# Nanobody mutations against a DUF2867 domain-containing protein

The target is a DUF2867 domain-containing protein from an Oceanospirillaceae bacterium.

Target sequence: MPFSIKSKDIPSDFYLCAKEQEPLYTDAFEFIGAKSQSIEAVYVGIFGVLTKWIVALMQLRNAMVKPFGFPVEQQIQIAPSLEAFDVGSKAGFLTIEHIDSSEVVAAAYDKHTDLWISVMEISKQVYRVSTLVNLKTSRAKSYMSLIKPLHKLVAKQSIISAAKHKRI

Starting nanobody, numbered sequentially along the chain: QVQLQESGGGLVQPGGSLRLSCAASGSISNIDSVGWYRQAPGKQREPVAISTDPDSILYAEPVKGRFTISRDNAQNKVYLQMNSLKPEDTAVYYCWLKKYGSRSSSWGQGTQVTVSS

Predicted complex (target, then binder):
């Protein structure tokens, strides 16, 4: 069962640490993986297969934000395929921005927010899935408050589904 | 710079219990995570129980409900209570610690746990 972390500094030797700018939103979940595998494989295991109800939750998020003029993505995708997993690879509105042996970071940039989703191996087979959002406008702050519970639910359930189906 | 010393391993019958202890000394500040790993013969070292933040405890699936990690902050000790032990739990158990701001880990020397009838 992944565990939500209430407040956790990003370690300074991870790429994601340099991206924080106030005001910001962060969350993180940690879990023990069942097997040793590459960080790319962990990222794809979590986000590469979206179950019907996770897709429904993301569609609910899109319906909630459409009246406020935020972009909506009809093709819901968070990860590229493992075979096409390289810096610059795209998945929906996300682009893989950083890969090393212990960290993958996907990013999306627009006028309201800078968004990063990362998977870090903080110790052998112990992983942290983090979301970091720099909130660049007042509209972004209001939007983030509105969708925060849904965003956390999608992240948590992606990890649970991946563990249940032995992908992580 | 952090030294970790395990104790409490030994030989036990299936269904028995053991309590491992880990004493931490040296530069014990800014700790992110502490816990226990194990390595069975011919296998890779694997996590068993990890305590991140005071509110967060992770257990590997094979040990859930049987093992309990705990901490004595006053004595800088970490414990692993192992109940309902099985032959599959036979391994060298290592205390482990990681500080904030670093990818590097500190490890103990290990303590042998053998579960055999």
């Amino acid at each position: 069962m992944p565990f939500s972390i209430k407040s956790k500094d990003i370690p300074s030797d991870f790429y994601l640490c340099a991206k924080e700018q106030e005001p910001l939103y962060t969350d993180a979940f940690e879990f023990i993986g069942a097997k040793s595998q590459s960080i790319e494989a962990v990222y794809v295991g979590i986000f590469g297969v979206l179950t019907k109800w996770i897709v429904a939750l993301m569609q609910l998020r899109n319906a909630m934000v459409k009246p406020f003029g935020f972009p909506v993505e009809q093709q819901i995708q968070i990860a590229p395929s493992l075979e096409a997993f390289d810096v610059g690879s795209k998945a929906g509105f996300l682009t893989i921005e950083h890969i090393d042996s212990s960290e993958v970071v996907a990013a999306a940039y627009d006028k309201h927010t800078d968004l990063w989703i990362s998977v870090m191996e903080i110790s052998k087979q112990v992983y942290r899935v983090s979301t970091l959002v720099n909130l660049k406008t007042s509209r972004a702050k209001s939007y983030m408050s509105l969708i925060k519970p849904l965003h956390k639910l999608v992240a948590k359930q992606s990890i649970i589904s991946a563990a249940k189906h032995k992908r992580i | 710079q952090v030294q970790l010393q395990e104790s409490g391993g030994g030989l036990v019958q299936p269904g028995g219990s053991l309590r491992l202890s880990c004493a931490a000394s040296g530069s014990i500040s800014n700790i992110d995570s502490v816990g226990w790993y194990r390595q069975a013969p011919g296998k890779q070292r694997e996590p068993v129980a990890i305590s991140t933040d005071p509110d967060s405890i992770l257990y590997a699936e094979p040990v859930k409900g049987r093992f309990t990690i705990s901490r004595d902050n006053a004595q800088n000790k970490v414990y692993l209570q192992m109940n309902s032990l099985k032959p599959e739990d036979t391994a060298v158990y290592y205390c482990w610690l990681k500080k904030y701001g670093s990818r590097s880990s500190s490890w103990g020397q290990g303590t042998q746990v053998t579960v055999s009838s």

All structures and binding outcomes here are computed predictions, not measurements.

## Mutant 1: D55N, L58F, G101R

From what the model says, D55N with L58F and G101R likely weakens binding greatly. In the starting nanobody, which is the baseline, CDR2's Leu58 rests against target Glu30, Phe31 and Ile32, while Asp55 only grazes target Phe3 and Lys6. The backbone of CDR3's Gly101 hydrogen-bonds to target Ser12. The mutant finds no reliable placement. Crowding by phenylalanine or arginine is plausible, but neither is tested alone.

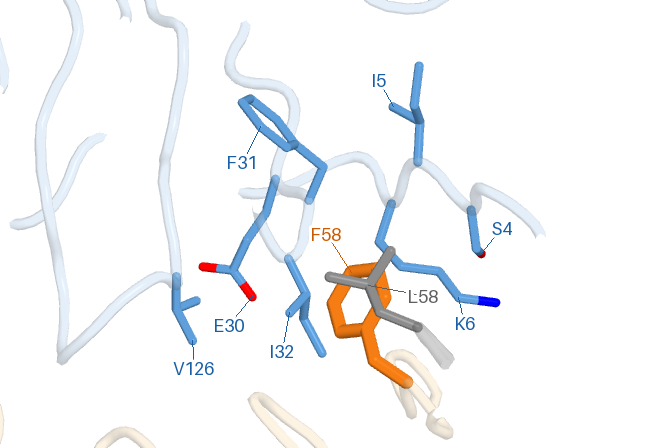
L58F near target Glu30, Phe31 and Ile32, with the old side chain gray, the new one orange and target residues blue. Here and below, any dashes link polar atoms that lie close in one sampled model; the text follows the consensus of the predictions, so the two can differ.

## Mutant 2: I50W, R103H, S105T

Binding is evaluated for I50W, R103H and S105T, which together are predicted to hurt it severely. In the baseline, CDR2's Ile50 touches target Val126, and CDR3's Ser105 skims target Ser123. Binder Arg103 hydrogen-bonds to target Asp13, lies against Asp13 and Phe14, and forms salt bridges with Asp100 and Glu103. The model cannot dock the mutant convincingly. Histidine, shorter and mostly neutral, probably suits this acidic patch poorly, and tryptophan may be too large at 50.

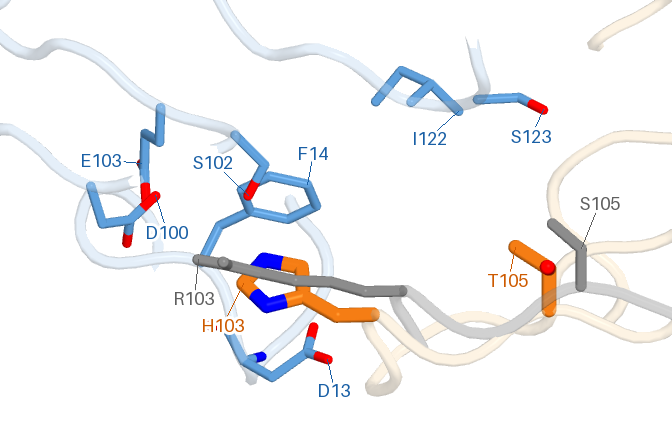
R103H and S105T near target Asp13, Phe14, Asp100, Glu103 and Ser123.

## Mutant 3: W96F

In the W96F variant, predicted recognition of the target is better. Phe96, at the base of CDR3, still leans on target Ser123 but lacks tryptophan's hydrogen bond to it. Binder Ile50 also loses contact with target Val126. These losses do not explain the gain, though the smaller ring may fit more easily. W96F enters the baseline.

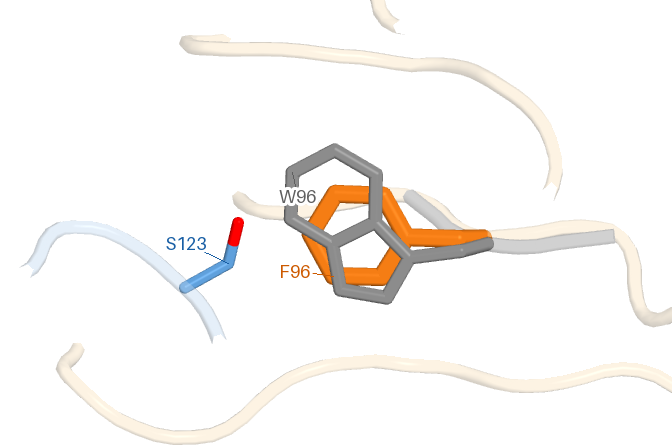
W96F beside target Ser123.

## Mutant 4: S102E

Applied to the baseline, S102E is predicted to be roughly binding-neutral. CDR3's Ser102 only brushes target Asp13, and glutamate brushes Pro11 and Asp13, while binder Ile50 regains target Val126. So peripheral a position apparently tolerates a negative charge. The mutation is not kept.

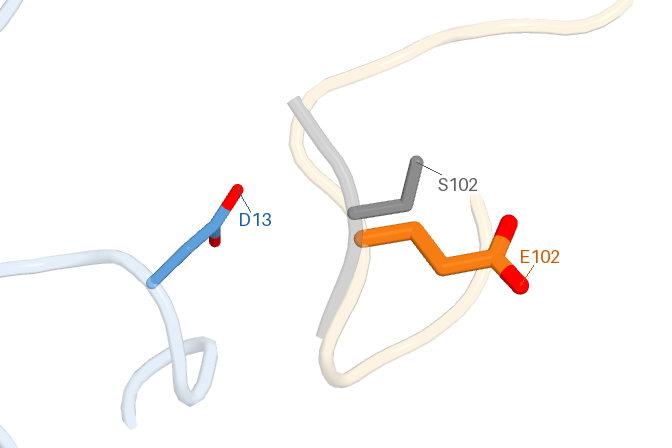
S102E beside target Asp13.

## Mutant 5: D55E, L58V, G101T

From what the model says, D55E with L58V and G101T likely diminishes binding sharply. The shorter Val58 keeps target Glu30 and Ile32 but misses Phe31. Binder residues 55 and 101 touch the target only lightly, before and after. Binder Asp32 loses its links to target Lys8 and Arg128. New hydrogen bonds from binder Glu61 and Tyr100 to the target backbone, and Ile50's return to target Val126, evidently do not compensate. The baseline stands.

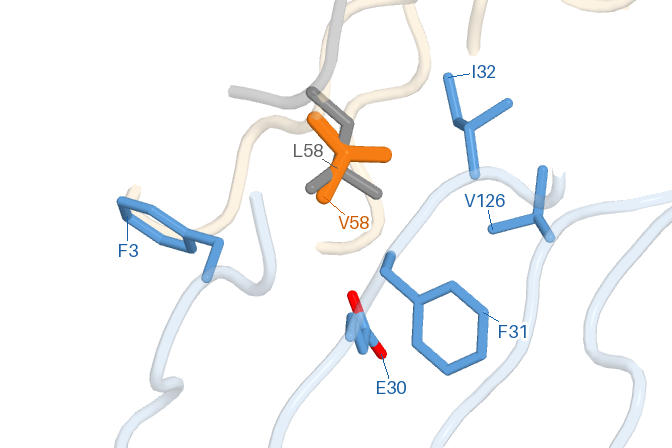
L58V beside target Glu30, Phe31 and Ile32.

## Mutant 6: D55M, S56Y, R103Y

Binding is evaluated for D55M, S56Y and R103Y, which are predicted to hurt it badly. Tyr103 merely grazes target Asp13, giving up arginine's hydrogen bonds and salt bridges. In CDR2, Tyr56 meets target Ile5 where serine met Phe3, and Met55 makes no lasting contact. Binder Tyr100 also leaves target Lys8. Losing the positive charge at the acidic patch is a likely contributor, and the set is discarded.

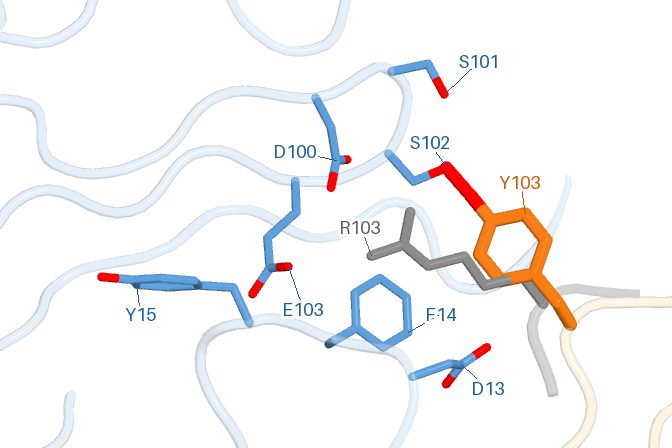
R103Y near target Asp13, Phe14, Asp100 and Glu103.

## Mutant 7: S56Y, G101R, S102T

In the S56Y, G101R, S102T variant, predicted recognition is far poorer. Baseline Ser56 sits against target Phe3, while Gly101 and Ser102 skirt the target loop around Asp13. No dependable complex emerges, so the new contacts are unknown. Large side chains at 56 or 101 may obstruct docking. The baseline is unchanged.

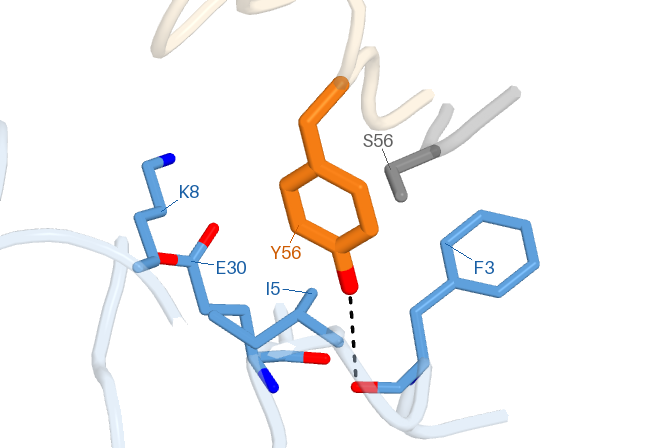
S56Y near target Phe3, Ile5, Lys8 and Glu30.

## Mutant 8: D55K, S56I, R103M

Applied to the baseline, D55K with S56I and R103M disfavors predicted binding. Met103 keeps a backbone hydrogen bond and packing with target Asp13, but loses Phe14 and cannot form salt bridges. Ile56 covers target Phe3 and Ile5, binder Leu58 gains Phe3, and Lys55 has no stable partner. The added hydrophobic contact seemingly cannot replace the charge pairing, and none of the mutations is kept.

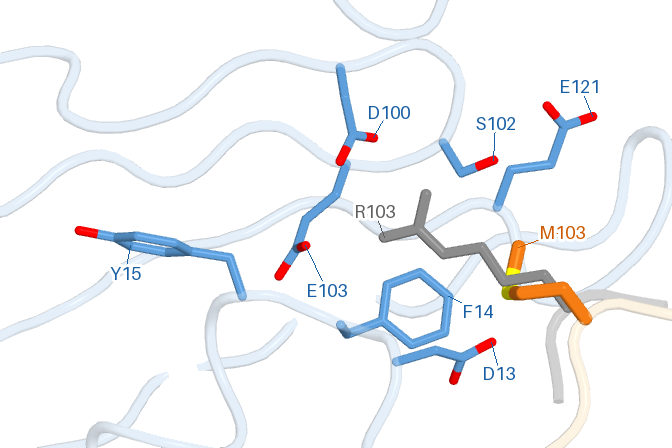
R103M near target Asp13, Phe14, Asp100 and Glu103.

## Mutant 9: D55G, S56D, S102R

From what the model says, D55G with S56D and S102R likely diminishes binding. Asp56 leaves target Phe3 and only skims Ser4 and Ile5, although binder Leu58 picks up Phe3. Gly55 loses touch with the target, and Arg102 stays peripheral. Binder Thr52 loses its hydrogen bond and packing with target Glu30. A carboxylate may suit this largely hydrophobic corner poorly, or glycine may loosen CDR2. The baseline stays.

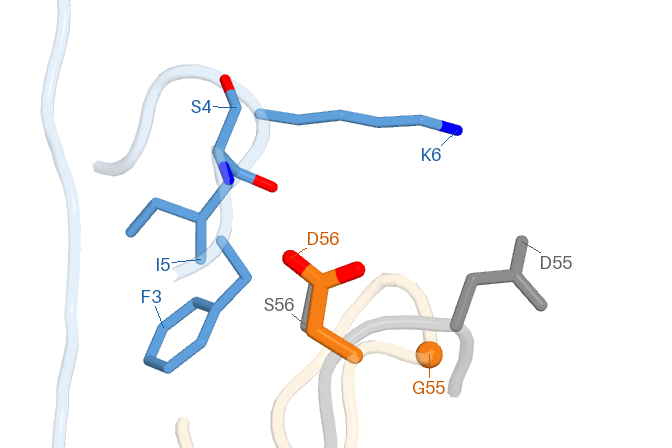
S56D and D55G near target Phe3, Ser4, Ile5 and Lys6.

## Mutant 10: I31N, S33T, S102E

Binding is evaluated for I31N, S33T and S102E, which together are predicted to help it. In CDR1, Thr33 reaches target Ile122, where serine had no steady partner, while residue 31 stays out of contact. Glu102 still just brushes target Asp13. Binder Asp32 releases target Lys8 and Arg128, but salt bridges appear from binder Asp53 to target Lys8 and from binder Lys98 to target Asp13. Binder Ile50 regains target Val126.

Since S102E alone is about neutral, the CDR1 changes probably matter, perhaps through threonine's extra methyl group. All three mutations join the baseline.

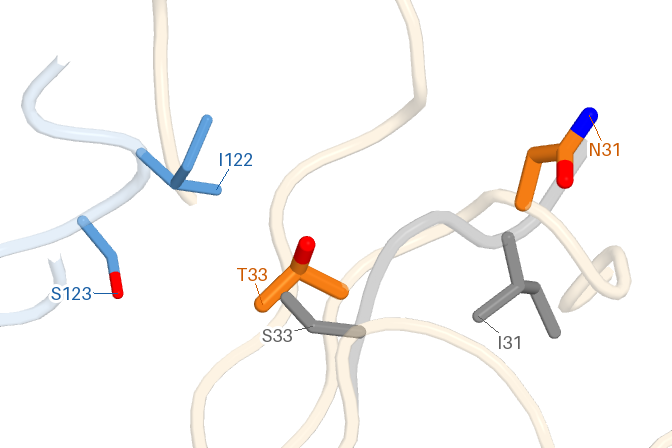
S33T and I31N, with target Ile122 and Ser123.

## Mutant 11: T52V, L58P, Y100D

In the T52V, L58P, Y100D variant, predicted recognition is much poorer, and no credible docking remains. Baseline Thr52 hydrogen-bonds to target Lys8 and Glu30 through a hydroxyl that valine lacks. CDR3's Tyr100 hydrogen-bonds to the backbone of target Asp9 and Ile10 and rests on Pro11, a stretch whose acidic residues might repel aspartate. Proline at 58 could distort the strand facing target Phe31. Any of these may contribute, and none is kept.

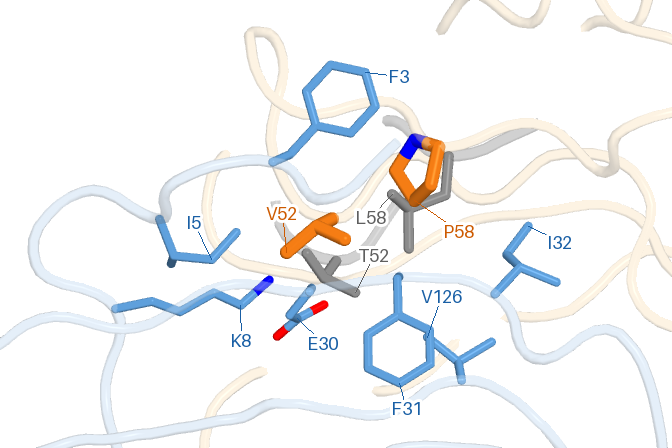
L58P and T52V near target Lys8, Glu30, Phe31 and Ile32.

## Mutant 12: L58G, Y100D, E102Y

Applied to the baseline, L58G with Y100D and E102Y strongly disfavors predicted binding. The nanobody docks differently: Gly58 grazes target Tyr109, Tyr102 grazes target Ala84, and the binder's new Asp100 has no steady partner. Removing leucine's packing against target Glu30, Phe31 and Ile32 may help unseat the original arrangement. The baseline is retained.

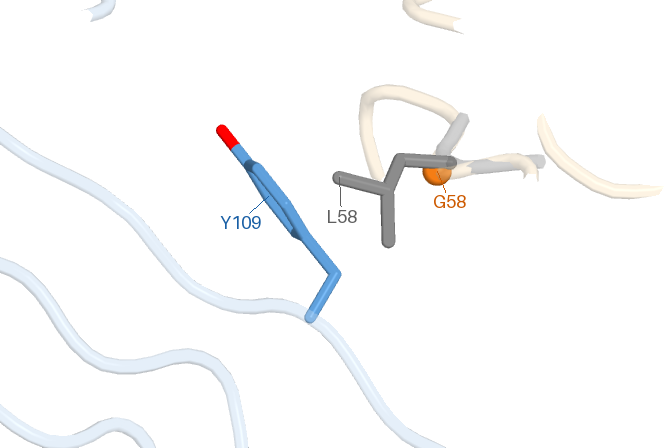
L58G near target Tyr109, with the old binder superimposed on the new pose.

## Mutant 13: S105G

From what the model says, S105G likely has little effect on binding. Neither serine nor glycine at this CDR3 position holds a target contact, consistent with that result. Binder Lys98 trades its salt bridge with target Asp13 for a hydrogen bond to the backbone of target Ile122. The mutation is not adopted.

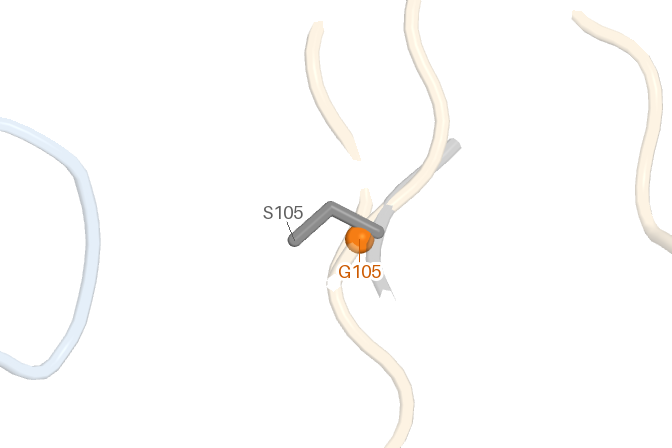
S105G, with no target residue close enough to be drawn.

## Mutant 14: Y100S, S104P, S105G

Binding is evaluated for Y100S, S104P and S105G, which together are predicted to help it. Ser100 gives up tyrosine's hydrogen bonds to target Asp9 and Ile10 and only brushes Pro11. Residues 104 and 105 remain out of contact, but binder Gly101 gains a backbone hydrogen bond to target Asp13. S105G alone is about neutral, so the smaller residue at 100 or the rigid proline may help seat CDR3. All three enter the baseline.

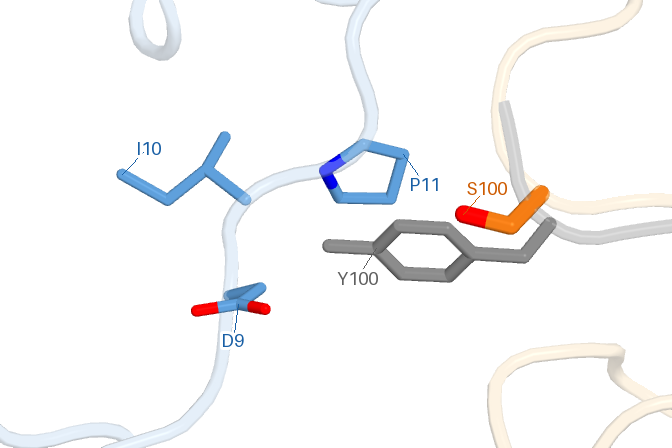
Y100S beside target Asp9, Ile10 and Pro11.

## Mutant 15: T33D, F96W, R103Y

In the T33D, F96W, R103Y variant, predicted recognition is poorer. The nanobody shifts, and Asp33 exchanges packing on target Ile122 for salt bridges with Lys6 and Lys8, close to the like-charged Glu30. Tyr103 lies against target Pro11, Asp13, Phe14 and Ile122 but loses arginine's salt bridges. Trp96 still touches target Ser123. Binder Thr52 lets go of target Lys8 and Glu30, while Asn31, Pro47 and Ile50 gain contacts. The lost polar interactions and nearby repulsion probably outweigh the gains, and the baseline stands.

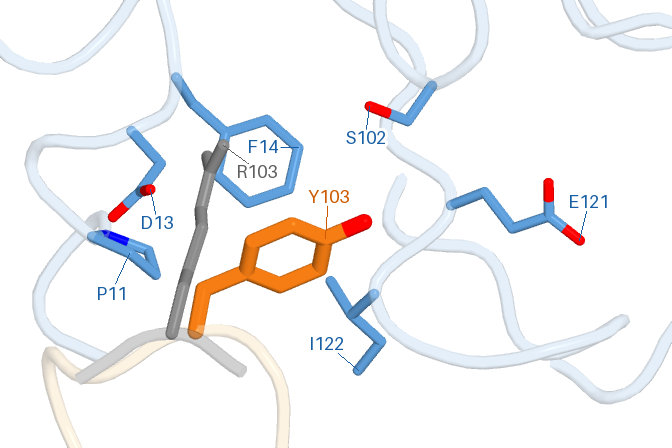
R103Y near target Pro11, Asp13, Phe14 and Ile122, with the old binder superimposed on the new pose.

## What the target wants

The best design is mutant 14, carrying I31N, S33T, W96F, Y100S, S102E, S104P and S105G. It is predicted to bind far better than the starting nanobody, with a confidently modelled interface.

Final sequence: QVQLQESGGGLVQPGGSLRLSCAASGSISNNDTVGWYRQAPGKQREPVAISTDPDSILYAEPVKGRFTISRDNAQNKVYLQMNSLKPEDTAVYYCFLKKSGERPGSWGQGTQVTVSS

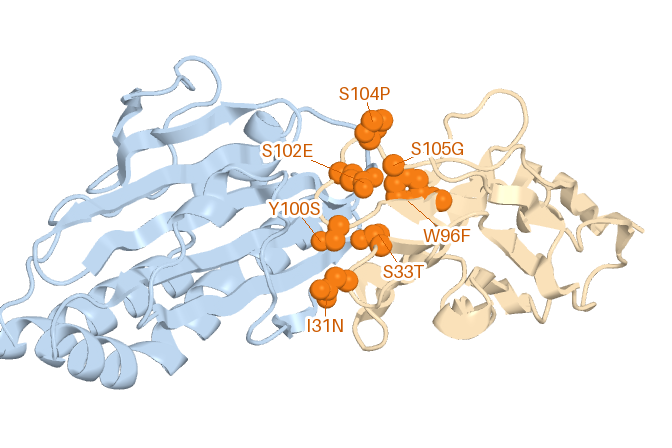
The final complex, with the target pale blue, the binder pale orange and side chains that differ from the start as orange spheres.

The predictions favor positive charge facing the target's acidic patch: binder Arg103 pairs with target Asp13 and Asp100, and binder Lys98 with Asp13. They also favor medium-sized hydrophobic groups on the target's strands, with Leu58 against Phe3 and Glu30 to Ile32, Ile50 against Val126, and Thr33 against Ile122. Phenylalanine is preferred to tryptophan at binder position 96.

Polar groups complete the modelled interface. Binder Thr52 hydrogen-bonds to target Lys8 and Glu30, and Asp53 pairs with target Lys8. In the framework, Tyr37 hydrogen-bonds to target Ser123 and Lys124, while Pro47 rests on target Ile32 and Gln125. Small residues at binder positions 100 and 101 appear to suit the target loop around Pro11, and positions 102 and 105 tolerate some change.

The predictions argue against replacing binder Arg103, Leu58 or Gly101, altering Asp55 or Ser56, or placing aspartate at 33 or 100. Each of those changes comes with other mutations, so the individual penalties remain inferences.